Shaping a minibinder against an ApeI dehydratase-like domain

The starting design is an 85-residue minibinder that lays a helix, a loop and a strand against its target, a bacterial ApeI dehydratase-like domain-containing protein.

Target: MTKNEQEAWYSLTNIKRTSSNEIFADAIAYENSPWFSGHFPGEPILPGVAQLGMVFNVIKRVCGKNWKISGVKRVKFKRIIKPGDKIKIITNKKDDENSLHTFQVMVDSHIACSGILAVEKITDKNIG

Starting binder: NDDDEFEDILAQLHEILSEFLPNMDYNEDYDYELDIEIREEDGKTIVEVYITVTDKKTGDIITYYYVFEYVDGELRLKKRRIYRN

The predicted pose of the binder on its target:
């Protein structure tokens, strides 16, 4: 219920690698998304957790299924995002080991959310 | 794909931590910093959450710390601490 409804209620478009380390994507949260329900009557705000889900989906679509999220670090929320806002997501790989990716969620050229996404390669850990 | 564990964890954190979520989003009086670590321990997925809240005017800091186990698609709270400086 929750996972499929979340995907149906926002879109990611124009996902592209702009350099060896950088990915851009556009996003918009639909006005009828349940993420806005109860998050604040009369003043809908895109919750921080929904923003992190969008970032994860951007990285997942580019990096593929051989990687899993091991966390997020130093996530800060700086600006309210409202339904219908045009959102830009920018991610940058921090090193060649591919374990850390900075991200910025932007509205109107202003950072609304930033932080670091930590990932871990799915290889030798759990095959028994 | 049903293997999107992180999104499921985030959705459940949103509901479990609803007390903080209005304040965890943008706030002019407070700075919020969120850290989440996901690791495997003894065949269980462990989720640690830190919410650090800084009062912009006073510099006072409160850190909320939670440990959850993620078992059979469900987050279960195992530990809660609040630190004040």
């Amino acid at each position: 219920m929750t996972k499929n409804e979340q995907e149906a209620w926002y879109s990611l478009t124009n996902i592209k690698r702009t350099s060896s380390n950088e990915i851009f994507a556009d996003a918009i949260a639909y006005e009828n998304s349940p993420w806005f329900s109860g998050h604040f009557p009369g003043e809908p705000i895109l919750p921080g957790v929904a923003q992190l889900g969008m970032v994860f989906n951007v990285i997942k679509r580019v990096c593929g299924k051989n990687w899993k999220i091991s966390g997020v670090k130093r996530v800060k929320f700086k600006r309210i995002i409202k339904p219908g806002d045009k959102i830009k997501i920018i991610t940058n790989k921090k090193d060649d080991e591919n374990s850390l990716h900075t991200f910025q969620v932007m509205v109107d050229s202003h950072i609304a959310c930033s932080g670091i996404l930590a990932v871990e390669k799915i290889t030798d850990k759990n095959i028994g | 794909n049903d293997d999107d564990e992180f999104e499921d964890i985030l959705a459940q954190l949103h509901e479990i931590l609803s007390e903080f979520l209005p304040n965890m989003d943008y706030n002019e009086d407070y700075d919020y910093e969120l850290d989440i670590e996901i690791r495997e321990e003894d065949g269980k997925t462990i989720v640690e959450v830190y919410i650090t809240v800084t009062d912009k005017k006073t510099g006072d800091i409160i850190t909320y710390y939670y440990v959850f186990e993620y078992v059979d698609g469900e987050l279960r709270l195992k530990k809660r601490r609040i630190y004040r400086n």

The binder's first strand pairs with the target's edge from Ser70 to Val75, through the backbones of binder Leu34, Ile36 and Ile38. Its first helix presents Phe6 to target Phe56 and Ile69, Leu10 to target Val49 and Leu52, and His14 to target Pro47 and Val49. In the intervening loop, binder Met24 meets target Phe77, and binder Tyr26 lies along target Lys78, Arg79 and Ile80.

None of these binders has been made or assayed, and all structures and binding effects are computed. Every change is in the binder, and each mutant is built on and compared with the reference, the best design up to that point.

1. D3E with E33L comes out level with the starting design in the prediction. Binder Glu3 reaches target Lys65, while Leu33 lies against target Arg74 and Lys76 as the glutamate did. An acid beside these basic residues appears dispensable.

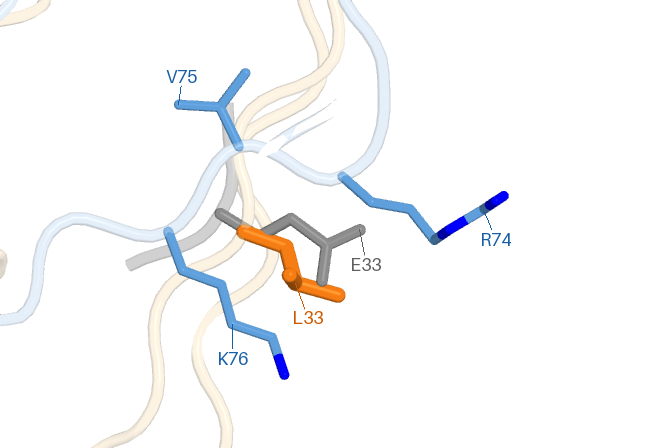
E33L beside target Arg74, Val75 and Lys76, with the old side chain gray, the new one orange and the target's residues blue. The close-ups each come from a single predicted structure, whose polar contacts are dashed; some don't hold up in repeat predictions, and the text doesn't count them.

2. L10A, L21F and E40Q together leave predicted binding about unchanged. Binder Ala10 keeps target Val49 but loses Leu52, which the binder's Phe6 picks up, perhaps in compensation. Neither Phe21 nor Gln40 of the binder holds a lasting contact.

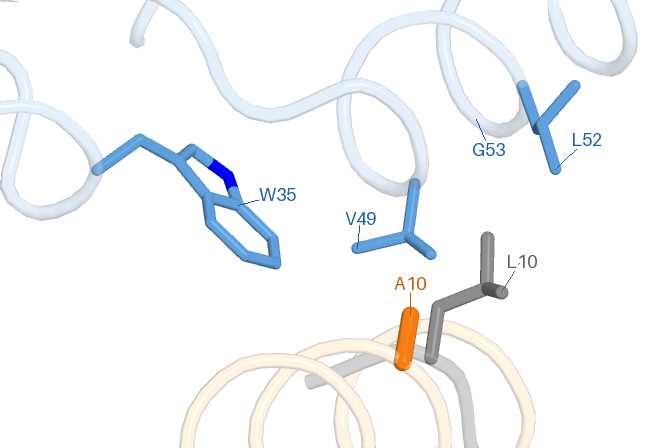
L10A near target Trp35, Val49, Leu52 and Gly53.

3. The mutant with D2N, E33I and E40M matches the reference in silico. Binder Asn2 gains target Lys68 and Ile122, and Asp3 forms a salt bridge with target Lys60, to no net benefit. Binder Ile33 keeps the glutamate's neighbours, and Met40 finds no stable partner.

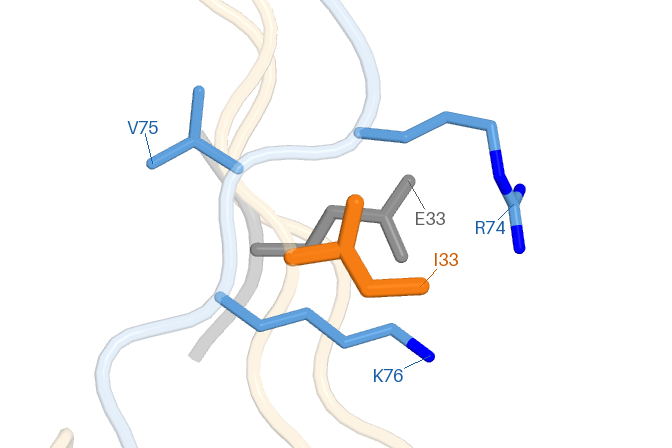
E33I beside target Arg74, Val75 and Lys76.

4. P22R with D35P is predicted to weaken binding severely, and the binder can no longer be placed reliably. Binder Pro22 had touched target Phe40, while Asp35 lay against target Lys73 and hydrogen-bonded to the Arg74 backbone. Proline lacks an amide hydrogen and may distort the pairing strand, though Arg22 could contribute.

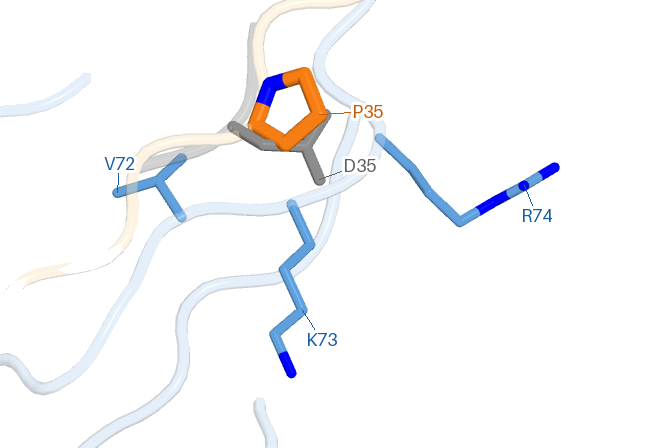
D35P opposite target Val72, Lys73 and Arg74.

5. L10M with A11F outperforms the starting design in silico and becomes the reference. Binder Ala11 had no persistent contact, whereas Phe11 rests against target Pro34 and Trp35. Binder Met10 keeps target Val49 but gives up Leu52, which Phe6 now covers along with target Gly53. Burying an aromatic ring against proline and tryptophan is a plausible source of the gain, although both changes arrive together.

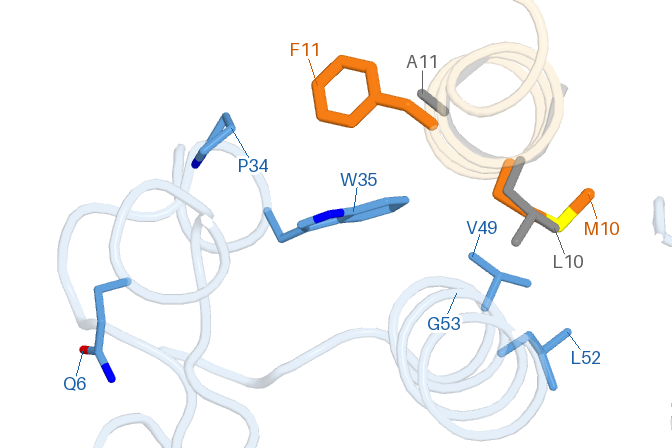
L10M and A11F among target Pro34, Trp35, Val49 and Leu52.

6. E33Y with L34D comes out far behind in the prediction. Binder Tyr33 lies against target Arg74 and Lys76. Asp34 preserves the backbone bond to target Val75 but loses the leucine's contact with target Phe77. Since position 33 has tolerated other residues, a charge in this hydrophobic spot is the likelier cause.

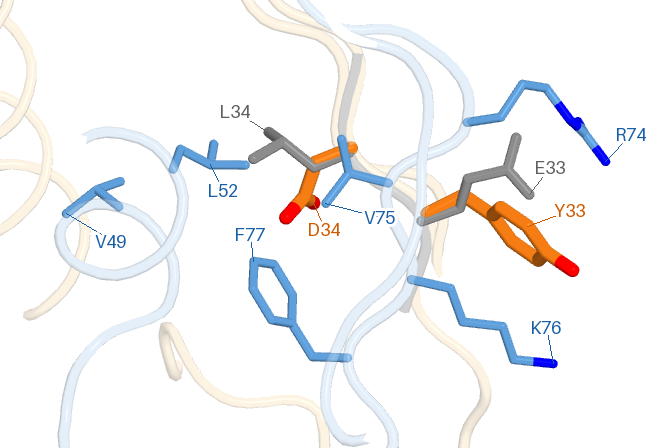
L34D and E33Y near target Arg74, Val75, Lys76 and Phe77.

7. F6T, E7L and E37Q are together predicted to weaken binding. Binder Thr6 retains target Ile69 but not Leu52 or Gly53, presumably for lack of reach. Binder Leu7 cannot make the glutamate's hydrogen bond to target Trp9, and Gln37 stays peripheral.

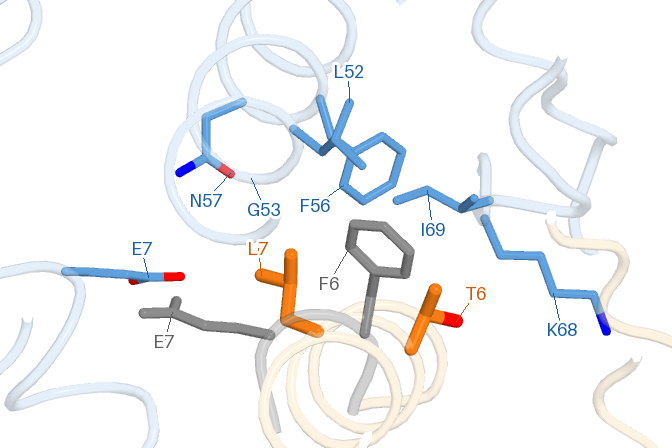
E7L and F6T near target Leu52, Gly53, Phe56, Asn57 and Ile69.

8. Y32F with D35E makes no appreciable difference in silico. Binder Phe32 only grazes the target, like the tyrosine. Glu35 stays against target Lys73 but drops the hydrogen bond to the Arg74 backbone, suggesting that this bond is expendable.

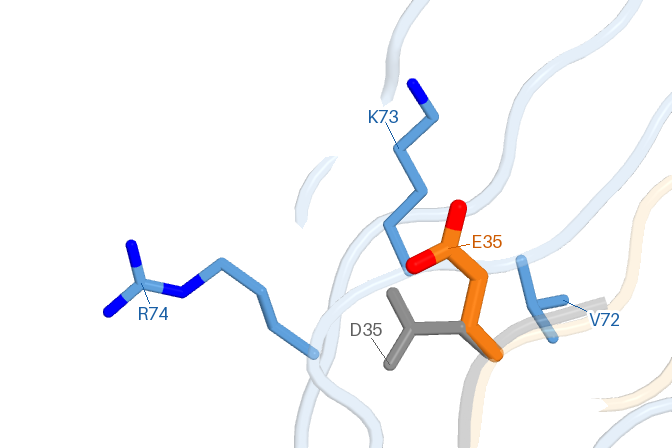
D35E opposite target Val72, Lys73 and Arg74.

9. The combination of N1D, F6V and D35P underperforms drastically in silico, with no dependable binding geometry. Binder Asn1 had no regular contact to lose, but valine removes the ring that spanned target Leu52, Gly53 and Ile69. The same collapse accompanied Pro35 in mutant 4, which strengthens the suspicion against proline.

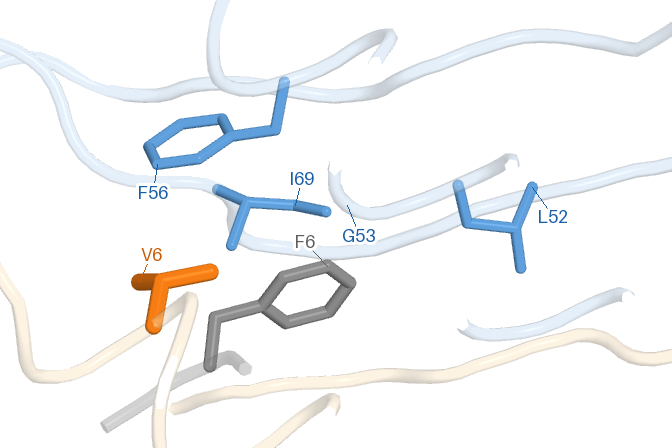
F6V facing target Leu52, Gly53, Phe56 and Ile69.

10. M10L with L34V comes out behind in the prediction. Binder Leu10 regains target Leu52, while Phe6 loses it and target Gly53. Binder Val34 maintains strand pairing but no longer reaches target Phe77, so the shorter side chain may be responsible.

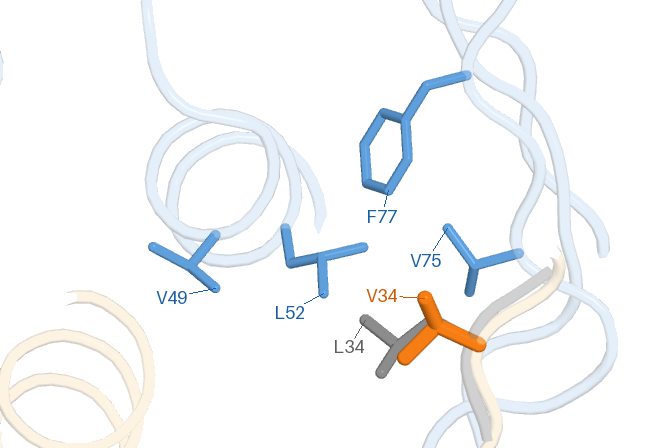
L34V near target Val49, Leu52, Val75 and Phe77.

11. With D2T, F11Q and H14Y, predicted binding weakens. Binder Thr2 gains target Lys68 and Ile122, but Gln11 loses the close fit to target Pro34 and Trp35. Binder Tyr14 hydrogen-bonds to target His39, leaving the histidine's site on target Trp35, Pro47 and Val49. The new contacts seem poor payment for the hydrophobic surface uncovered.

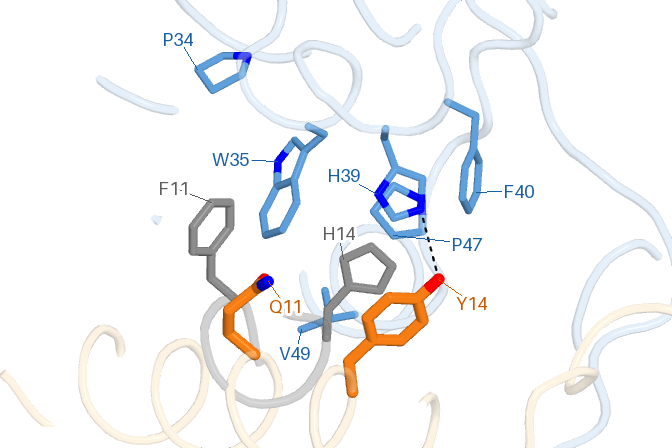
H14Y and F11Q near target Pro34, Trp35, His39, Pro47 and Val49.

12. M24L with L34A falls far behind the reference in the prediction. Both binder positions had contacted target Phe77; now Leu24 only brushes it and Ala34 misses it. The strand's backbone bonds survive, which points to lost side-chain packing.

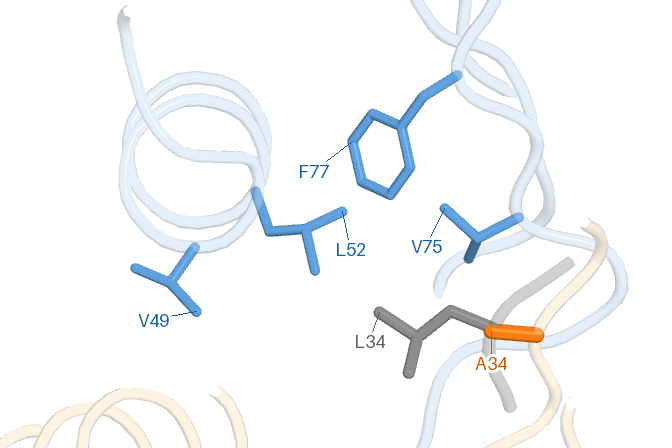
L34A near target Val49, Leu52, Val75 and Phe77.

13. The F11I, P22F and Y26A mutant underperforms in silico, and the binder shifts on the target. Binder Ile11 loses target Pro34 and Trp35, Ala26 loses target Lys78 and Arg79, and Phe22 adds only glancing contact. Removing either aromatic ring could explain the decline.

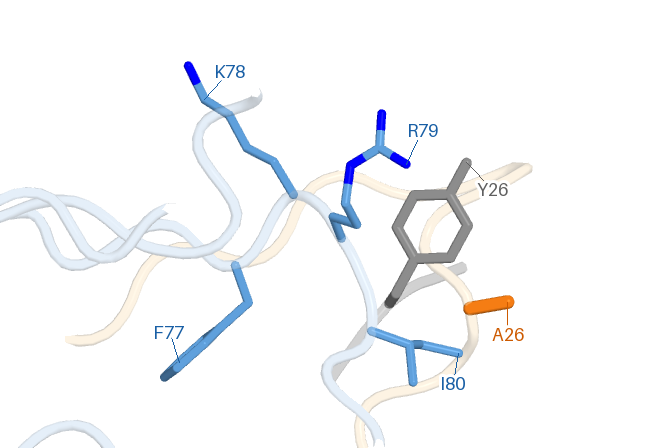
Y26A beside target Phe77, Lys78, Arg79 and Ile80.

14. F6Y, F11Y and L34A are predicted to weaken binding sharply. Binder Tyr6 keeps only target Ile69, and Tyr11 holds target Trp35 but trades Pro34 for Met1. Binder Ala34 again loses target Phe77. The hydroxyls may suit these nonpolar sites poorly, but Ala34 has accompanied a large drop without them.

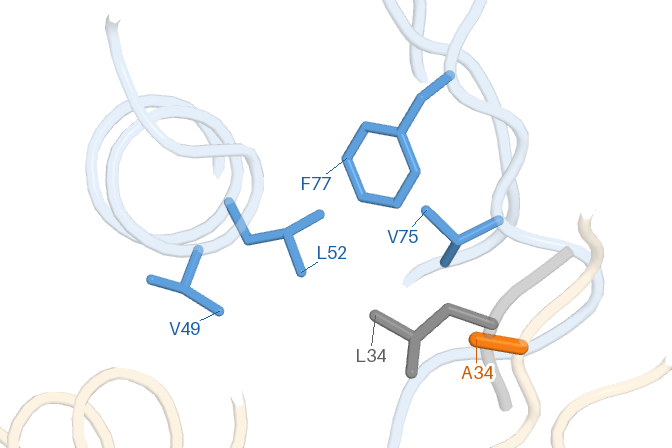
L34A facing target Val75 and Phe77, with Val49 and Leu52 nearby.

15. D3G, M10L and M24L together are predicted to strengthen binding, and this mutant becomes the reference, with Phe11 retained. Binder Leu10 spans target Trp35, Val49 and Leu52, where methionine met only Val49, and Ile38 gains target Ile69. Binder Leu24 holds target Phe77, while Gly3 remains marginal. Fuller hydrophobic packing may explain the gain, though no change is isolated. M10L and M24L both appeared in losing mutants, which casts further suspicion on their partners at position 34.

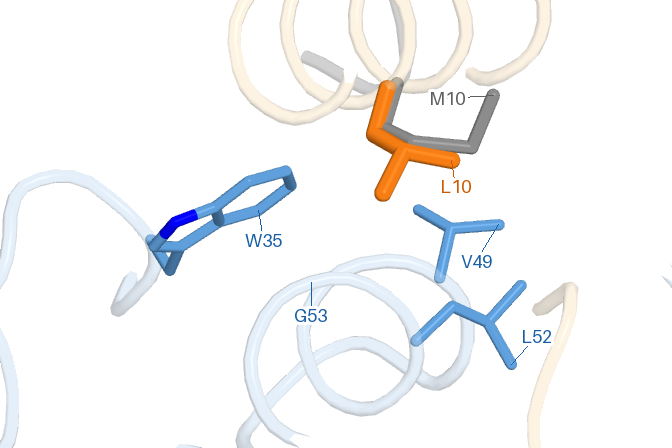
M10L among target Trp35, Val49, Leu52 and Gly53.

16. The mutant carrying F6H, F11R and I36V underperforms badly in silico, and its pose moves. Binder His6 hydrogen-bonds to the backbone of target Ile69 but leaves Leu52, Gly53 and Phe56. Binder Arg11 loses target Pro34 and Trp35, whereas Val36 preserves the contacts with target Val72. Polar groups probably cannot replace the buried phenyl rings.

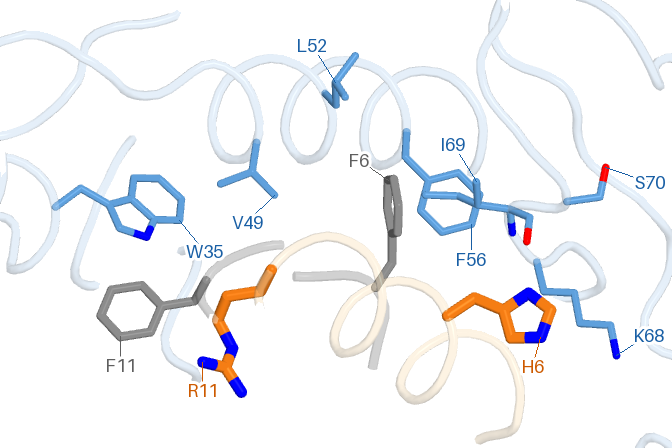
F6H and F11R near target Trp35, Val49, Leu52, Phe56 and Ile69.

17. D25L, Y26V and E37S come out behind in the prediction. Binder Leu25 gains target Ile45 and Ile80, Val26 keeps target Lys78 and Arg79, and Ser37 stays peripheral. These local contacts do not explain the decline, though the binder's Phe6 loses target Leu52 and Gly53.

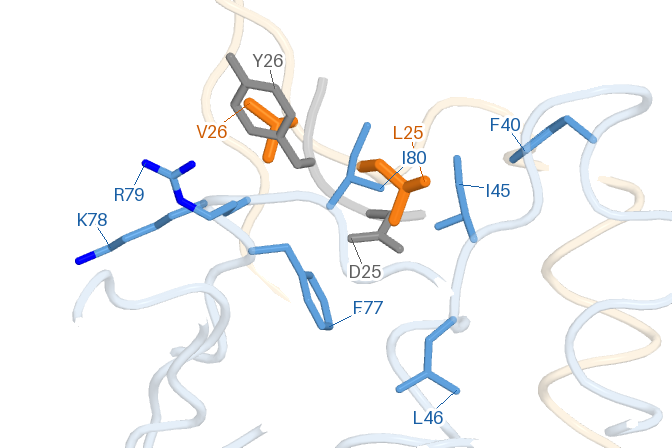
Y26V and D25L near target Ile45, Lys78, Arg79 and Ile80.

18. F6Y with D25E and Y26G is predicted to weaken binding, and the binder shifts. Binder Glu25 gains hydrogen bonds to target His39 and the Gly48 backbone. However, Tyr6 merely skims target Ile69, and Gly26 gives up target Lys78 and Arg79. The lost packing probably outweighs the added bonds.

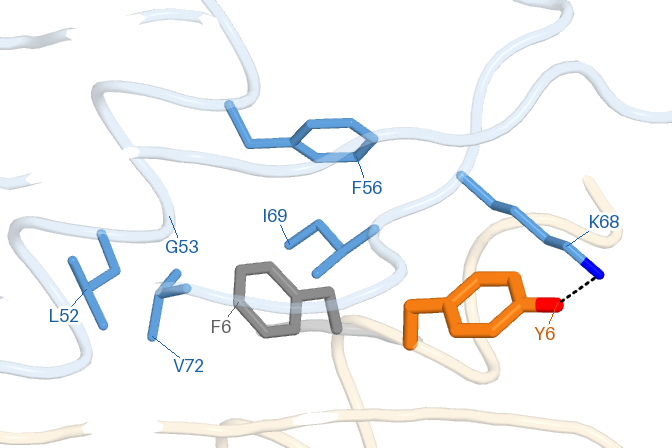
F6Y near target Leu52, Gly53, Phe56 and Ile69.

19. L10F, L24I and Y26W come out far behind in the prediction. Binder Trp26 extends across target Phe77 to Ile80 and hydrogen-bonds to the Lys78 backbone, but Ile24 loses target Phe77. Binder Phe10 keeps only target Val49, and Phe11 loses target Trp35, suggesting that a ring at position 10 crowds the helix.

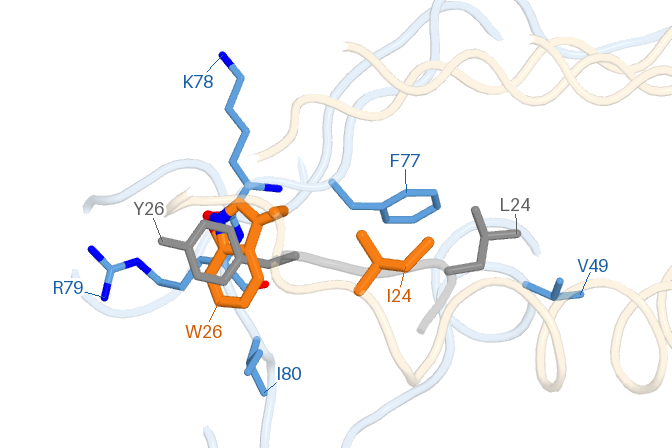
Y26W and L24I near target Val49, Phe77, Lys78, Arg79 and Ile80.

The best design is mutant 15, which outperforms the start in silico and has a confidently modelled interface. Its net changes are D3G, A11F and M24L.

Final binder: NDGDEFEDILFQLHEILSEFLPNLDYNEDYDYELDIEIREEDGKTIVEVYITVTDKKTGDIITYYYVFEYVDGELRLKKRRIYRN

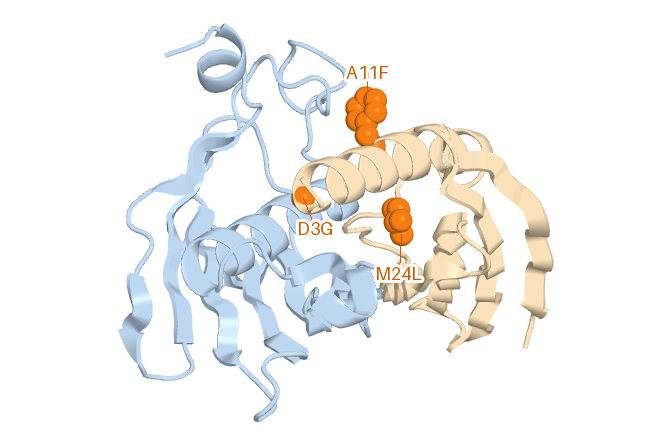
The final complex, with the target pale blue, the binder pale orange and side chains that differ from the start as orange spheres.

For this target, the predictions favor a strand paired along its Ser70 to Val75 edge, next to a closely fitted hydrophobic helix face. On that helix, they favor Phe6 against target Leu52, Gly53, Phe56 and Ile69, and Phe11 against target Pro34 and Trp35. Binder Leu10 and His14 complete the face over target Val49, although position 10 also tolerates alanine or methionine. Target Phe77 is best served by binder Leu34, with leucine or methionine at 24, and binder Tyr26 suits the long side chains of target Lys78 and Arg79. Binder positions 33 and 40 appear permissive.

The predictions disfavor proline at binder position 35, a shorter or charged residue at 34, replacing either helix phenylalanine or Tyr26, and probably a ring at 10. Because the changes came in groups, these individual preferences are inferences. Across the mutants, extra polar contacts do not appear to make up for lost hydrophobic packing.